Nanobody variants against a hotdog fold thioesterase

The binder, a nanobody, covers a patch of β-strands and an adjoining loop on a hotdog fold thioesterase from Actinomycetota. The strands present aliphatic side chains and threonines alongside charged residues, and the loop is largely polar.

Target sequence: MDNEELLRIYHDRGEGALDKKMGIKIILAEPGRMIGTMPVEGNTQPMGILHGGASVVLAETLGSFGTWIHAGADRKVVGIEINATHHKAATSGLITGTATAISLGKTLCSWDIVLTNEQGERTCTARLTCLILAER

Starting nanobody: QVQLVESGGGLVQAGGTLKLSCAASGSISYIVQMAWYRQAPGKQRELVASIMISGSTVYADSVKGRFTISKDNAENTLYLRMNSLKPEDTAVYYCKALDFIGSIELDYWGQGTQVTVSS

Predicted structure:
């Protein structure tokens, strides 16, 4: 499957209700590398800056779909651990998440995710581990 | 590794137009951000314009409405079209590319091209 087909699958079948609510979009999908975006608007905490948890959701989506691409269409994938460090507040515009696979195994996948603002400044660094569930 | 080479600078009279080009040695379609910076004599290097892989753009207030950043992924080239140039735009203009290997940030810079705007 090429990049355009994978993006179509995400937007047609793989996008969950939370991703839709948050305006998350995947703009690049390939084995071991995922890029997506999320608006700050609509995803703010009470002080009007991007909610730290919103960054974690974008990171989770990127690594989970990346793991699904690796595992194959008939496999189930679940996130089992995510951590994040928030470096910089974001107040407007689009956040870009860039996920790179650390390891793509038969059972476990791990991902580095870096989030950047429109100025190219790092706002968040995350790590995600996903489990590929046993075949039935 | 990405190598960046700027061109299109030169001497122009106030009110004039220039188009800068930044040729990349490899594909720019997967580069997270490309940008133009400038440094005038005695000043710090400043962001002029940036374009994210999503297509989202940012401009410095001093150039909004006059400058347009764009890229051509097929030609691996970043552009800056500069209209209504002012003497204050005189600077060395640098092309920058931002990418990542995992969590490691990779910044690539060109060597710069001189733009001089005379009154």
């Amino acid at each position: 499957m090429d990049n355009e087909e994978l993006l179509r699958i995400y937007h047609d079948r793989g996008e969950g209700a939370l991703d839709k609510k948050m305006g998350i979009k995947i703009i690049l999908a390939e084995p071991g590398r995922m890029i997506g975006t999320m608006p700050v608007e609509g995803n703010t905490q009470p002080m009007g800056i991007l909610h730290g948890g919103a960054s974690v959701v974008l990171a989770e989506t990127l690594g989970s779909f990346g793991t699904w691409i690796h595992a194959g269409a008939d496999r189930k994938v679940v996130g089992i651990e995510i951590n994040a460090t928030h470096h910089k507040a974001a107040t407007s515009g689009l956040i870009t998440g860039t996920a790179t696979a650390i390891s793509l195994g038969k059972t476990l996948c791990s991902w580095d995710i870096v989030l950047t603002n429109e100025q190219g400044e790092r706002t968040c660094t995350a790590r995600l581990t996903c489990l590929i569930l046993a075949e039935r | 590794q990405v190598q960046l080479v700027e061109s299109g600078g030169g001497l122009v009279q106030a009110g004039g137009t220039l188009k800068l080009s930044c040729a990349a040695s490899g594909s720019i379609s997967y580069i997270v951000q490309m940008a133009w910076y400038r440094q005038a004599p005695g000043k710090q290097r400043e962001l002029v314009a940036s374009i994210m892989i999503s297509g989202s753009t940012v401009y410095a207030d001093s150039v909004k409405g006059r400058f347009t950043i764009s890229k051509d992924n097929a030609e691996n080239t970043l552009y800056l079209r500069m209209n209504s140039l002012k003497p204050e735009d005189t600077a060395v203009y640098y092309c920058k590319a931002l990418d990542f290997i995992g969590s490691i940030e990779l910044d690539y810079w060109g060597q710069g091209t001189q733009v001089t705007v005379s009154s």

Residues are numbered sequentially along each chain, not by an antibody scheme. All structures and binding outcomes come from a model's prediction and assessment of each interface, not from measurement.

In the starting design, binder Q33 in CDR1 and S50, M52, S56 and V58 in CDR2 gather around target loop residue E118. Binder Y30, I53 and F100 lie against the strands, while D99 in CDR3 forms a salt bridge with target R33. Each variant is built on the best design so far, and all changes are to the binder.

Q33→W/V58→A ranks far worse than the starting design. Binder Q33 originally hydrogen-bonds to the backbone of target E118 and Q119, and binder V58 rests against that glutamate. The model cannot place the variant reliably, so the effects of the larger ring and the smaller alanine remain unresolved.

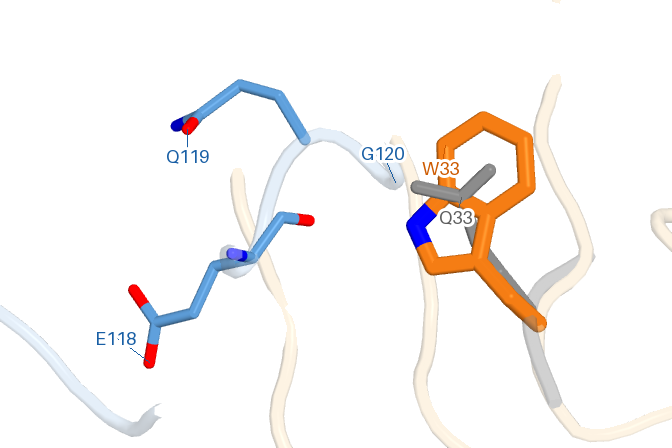
Q33→W overlaid on the earlier pose near target E118, Q119 and G120, with the old side chain gray, the new one orange and target residues blue. These views use one predicted model apiece and draw its polar contacts as dashes; the text goes by what most predictions agree on, which may be fewer bonds.

Y30→G/V32→P/S103→P is predicted to be neutral and is not kept. Glycine gives up the tyrosine's contact with target L28, while binder P32 and P103 settle against target T98 and D112, respectively. Backbone hydrogen bonds to target R33 and R122 survive, and the added packing may offset the lost ring.

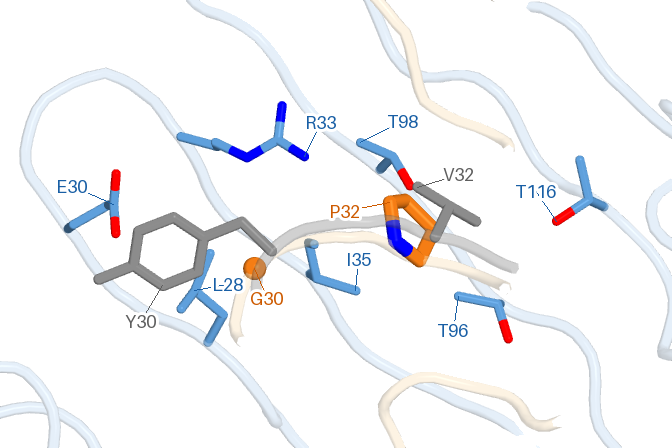
Y30→G and V32→P beside target L28, R33 and T98.

With Y30→G/Q33→W, predicted affinity falls sharply. The changes remove the ring lying on target L28 and replace the amide that bonds to the target loop's backbone. No dependable complex emerges to show which matters more.

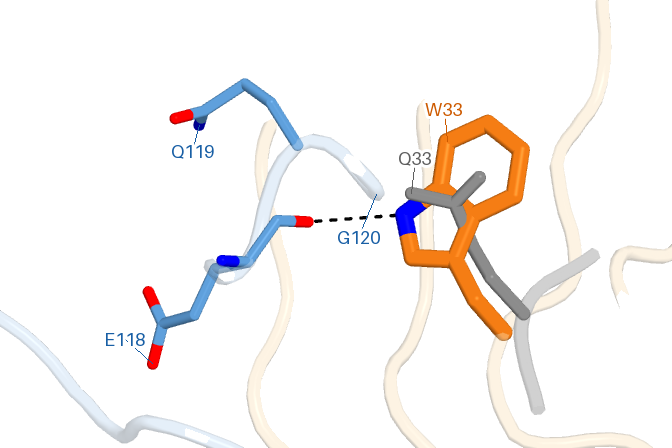
Q33→W with target E118, Q119 and G120.

S50→Q/I53→Y underperforms by a wide margin in silico, and its placement is uncertain. Binder S50 normally hydrogen-bonds to the backbone of target E118, and binder I53 fits against target I27 and I35. Both replacements are larger, so crowding is a plausible cause.

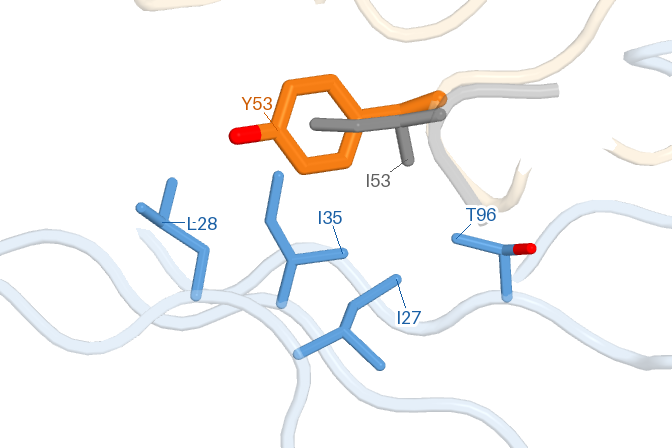
I53→Y near target I27, L28 and I35.

F100→D/S103→Y is much less likely to bind, by the model, which finds no convincing arrangement for it. In the starting design, binder F100 covers target V114 and T116, and binder S103 makes a backbone hydrogen bond with target R122. Burying a carboxylate in place of the phenyl ring would probably be costly, although the tyrosine may contribute.

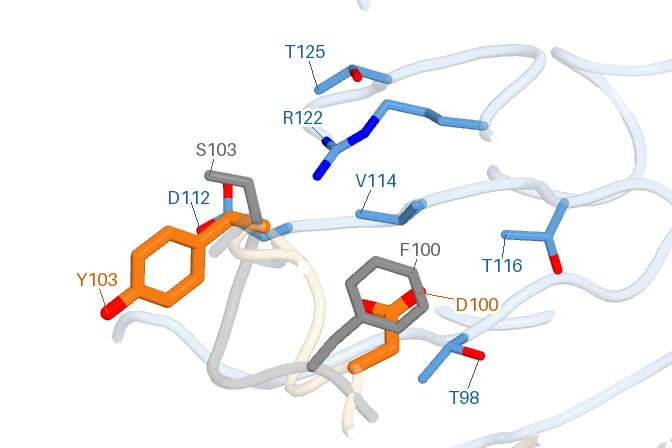
F100→D and S103→Y superimposed on the earlier pose, with target V114, T116 and R122.

L98→I/S103→H is predicted to be strongly deleterious. Binder L98 ordinarily lies against target G120, where the absence of a side chain allows close approach. Isoleucine branches nearer the backbone and might fit less well, or histidine might disturb the bond to target R122; the modelled complex is too uncertain to tell.

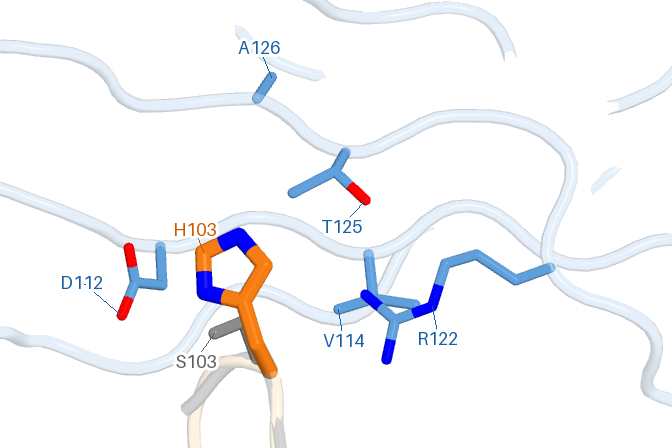
S103→H beside target D112, V114 and R122.

D99→Y/F100→Y ranks far below the starting design and has no well-defined binding mode. The first change removes the charge that pairs with target R33, and the second adds a hydroxyl to the ring over target V114 and T116. Either could unsettle CDR3.

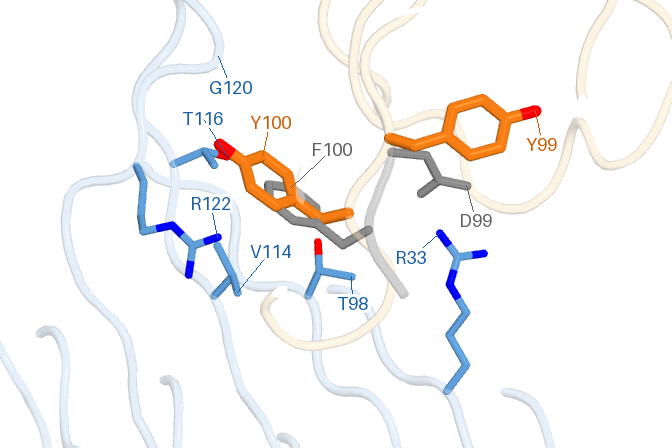
D99→Y and F100→Y with target R33, V114 and T116.

For Y30→K/Q33→F/D107→N, predicted affinity drops steeply. Phenylalanine cannot reproduce the glutamine's side-chain hydrogen bonds to the target loop, and lysine replaces the ring on target L28. Binder D107 has no consistent target contact to lose. The missing loop bonds are one possible cause, but no reliable structure is available to check this.

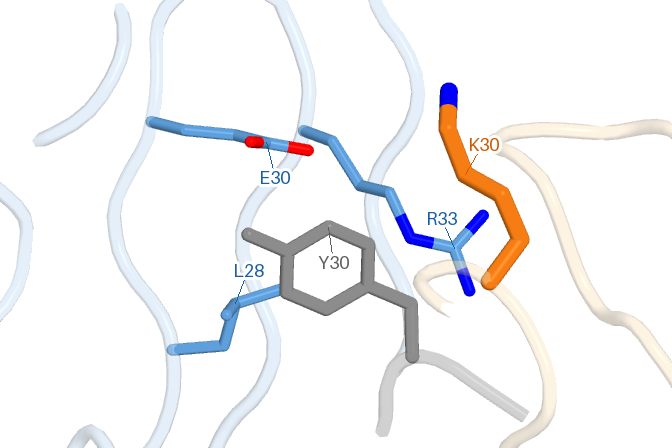
Y30→K laid onto the earlier pose near target L28, E30 and R33.

Q33→S/I53→M/D99→M substantially underperforms in silico, leaving the nanobody's position unresolved. It shortens a side chain that reaches the target loop, puts a more flexible one at target I27 and I35, and removes the charged partner of target R33. These effects cannot be separated.

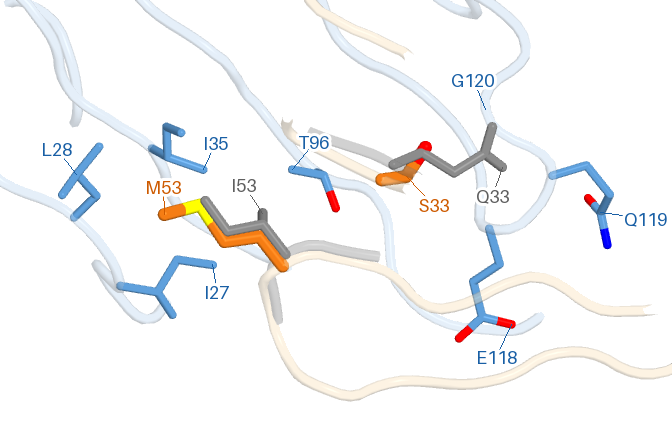
Q33→S and I53→M with target I27, I35, E118 and Q119.

V58→L/F100→D is far less likely to bind, by the model, and yields no trustworthy complex. Leucine enlarges the side chain next to target E118, and aspartate again replaces the ring on target V114 and T116. The recurrence suggests that this patch disfavors a charge, though F100→D is never tested alone.

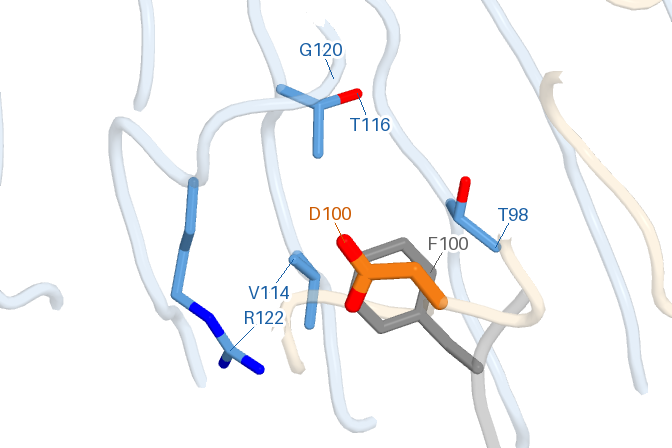
F100→D overlaid on the earlier pose beside target T98, V114 and T116.

Y30→N/S56→G/S103→N leaves predicted affinity about level, so the starting design stays. Binder N30 preserves the contacts with target L28 and R33. Glycine loses the serine's hydrogen bond and most of its contact with target E118, while binder N103 adds a hydrogen bond to target R122. Loss and gain may roughly cancel.

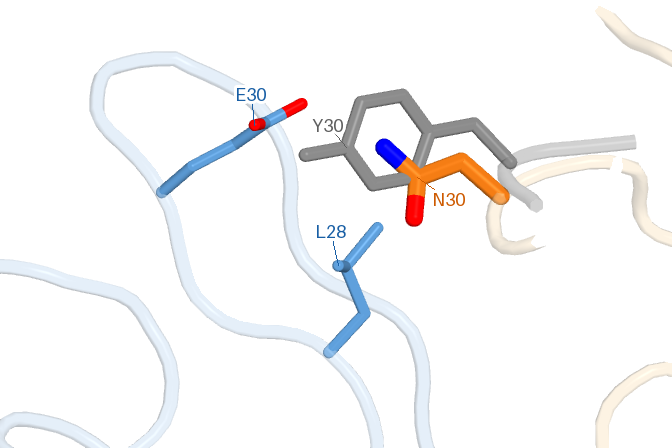
Y30→N next to target L28 and E30.

Y30→R/V58→A ranks far better and becomes the best design so far. Where tyrosine lay on target L28, arginine forms a salt bridge with target E30 and retains the backbone bond to target R33. Binder A58 still touches target E118, and binder framework residue L47 now meets target Q119. The new charge pair is an attractive explanation, but neither change is isolated. V58→A, present earlier in a poorly ranked variant, is evidently tolerated here.

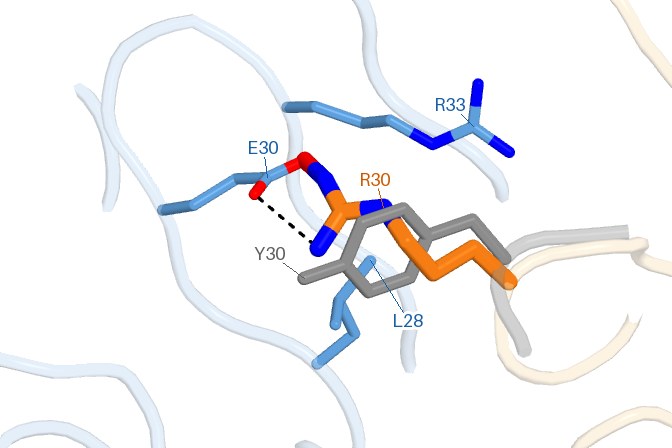
Y30→R with target L28, E30 and R33.

On this new background, L98→N/D99→Q/S103→Y is predicted to be highly deleterious. A polar amide replaces the leucine on target G120, the salt bridge to target R33 loses its acid, and a bulky ring appears near target R122. The model settles on no clear pose, plausibly because several CDR3 contacts are disturbed together.

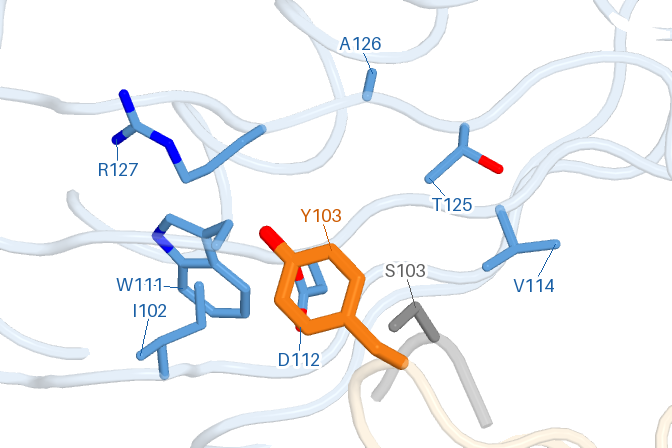
S103→Y superimposed on the earlier pose near target D112, V114 and T125.

Q33→W/M52→Q/S56→N outperforms the best design so far in silico, and all three changes are carried forward. Binder W33 keeps a hydrogen bond to the backbone of target E118, gives up the one to Q119, and spreads across target E118, Q119 and G120. Binder Q52 maintains methionine's packing while adding hydrogen bonds to target T96 and the backbone of target L94. Binder N56, like the serine before it, touches target L94 and bonds to E118, and binder S54 gains contact with target I27.

Tryptophan offers both a broad face and a hydrogen-bond donor, which may suit this loop. Because Q33→W also appears in variants that rank far worse, its value seems to depend on the accompanying residues.

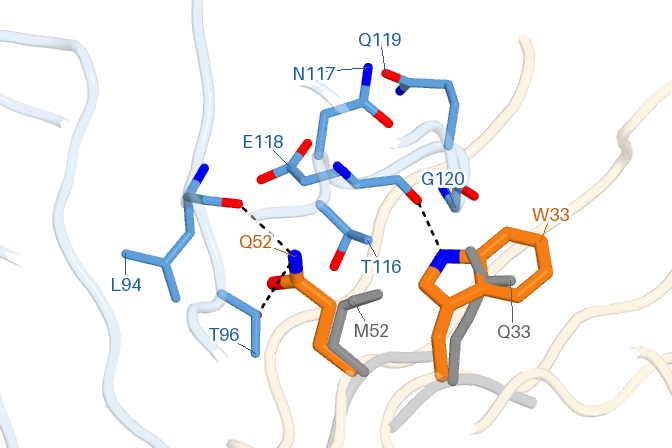
Q33→W and M52→Q among target L94, T96, E118, Q119 and G120.

V32→L/I53→F lowers predicted affinity relative to that design and is set aside. Binder F53 adds target L28 to the isoleucine's contacts, but binder L32 only grazes target T98, where valine sat snugly. Binder R30 also loses its packing on target L28 and E30 and its backbone bond to target R33, suggesting that the added bulk displaces CDR1.

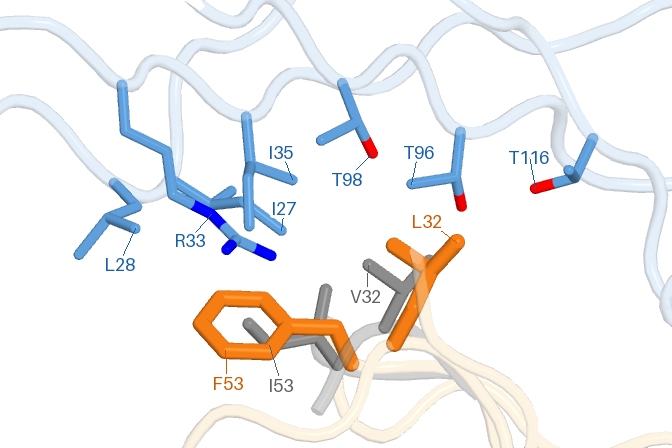
V32→L and I53→F near target I27, L28, I35 and T98.

L98→F/D99→N/S103→P ranks much worse, with no credible placement on the target. Phenylalanine adds bulk at target G120, and asparagine keeps aspartate's shape without the charge that attracts target R33. Proline near target R122 was tolerated in an earlier combination, which tentatively points to the other two changes.

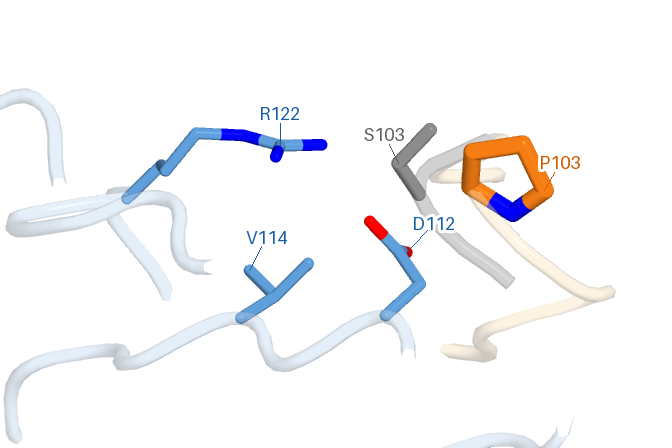
S103→P with target D112, V114 and R122.

R30→G/V32→P makes binding far less likely, by the model, and the geometry becomes uncertain. Glycine removes the side chain that pairs with target E30 and leans on L28, while proline replaces the valine on target T98. The same residues appeared in a neutral variant of the starting design, so the difference may reflect the salt bridge now being lost, or the altered surroundings.

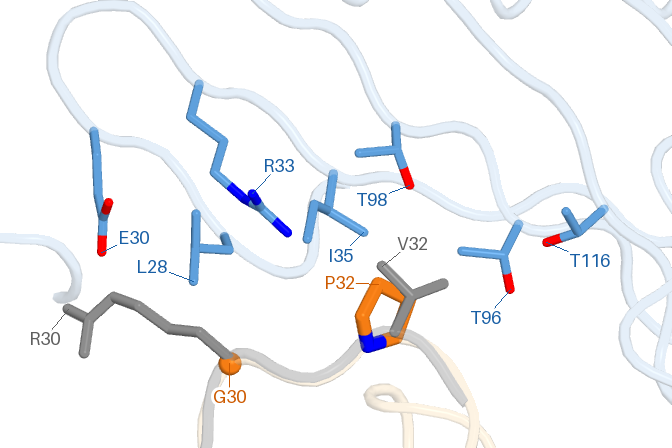
R30→G and V32→P laid onto the earlier pose beside target L28, E30, R33 and T98.

The best design overall carries Y30→R/Q33→W/M52→Q/S56→N/V58→A. It ranks far better than the starting nanobody, and its interface is predicted with confidence.

Final nanobody: QVQLVESGGGLVQAGGTLKLSCAASGSISRIVWMAWYRQAPGKQRELVASIQISGNTAYADSVKGRFTISKDNAENTLYLRMNSLKPEDTAVYYCKALDFIGSIELDYWGQGTQVTVSS

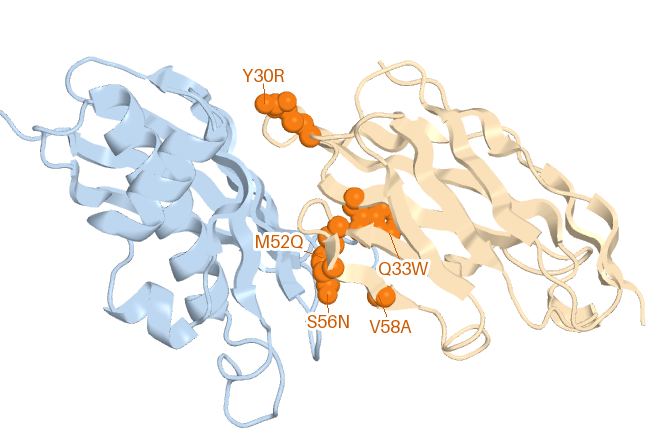
The whole final complex, with the target pale blue, the binder pale orange and side chains that differ from the start as orange spheres.

The predictions favor a binder that complements both charges at target E30 and R33, with arginine at binder position 30 and aspartate at 99. Around the target's E118 loop, they favor packing combined with hydrogen bonding: binder W33 in the company of R30, Q52 and N56, with small residues at 50 and 58. Nonpolar side chains complete the interface, with binder V32 on target T98, binder I53 on target I27 and I35, binder L98 on target G120, and binder F100 on target V114 and T116. Binder position 103 makes a backbone bond and accepts serine, asparagine or proline in at least some combinations.

The changes to avoid, by the model, are removing the charge at binder position 99, stripping the arginine from 30, putting an acid at 100, replacing L98, and adding bulk at 32 and 53 or an aromatic ring at 103. Every variant combines changes, so these preferences are inferred from groups of residues and may not hold for each one alone.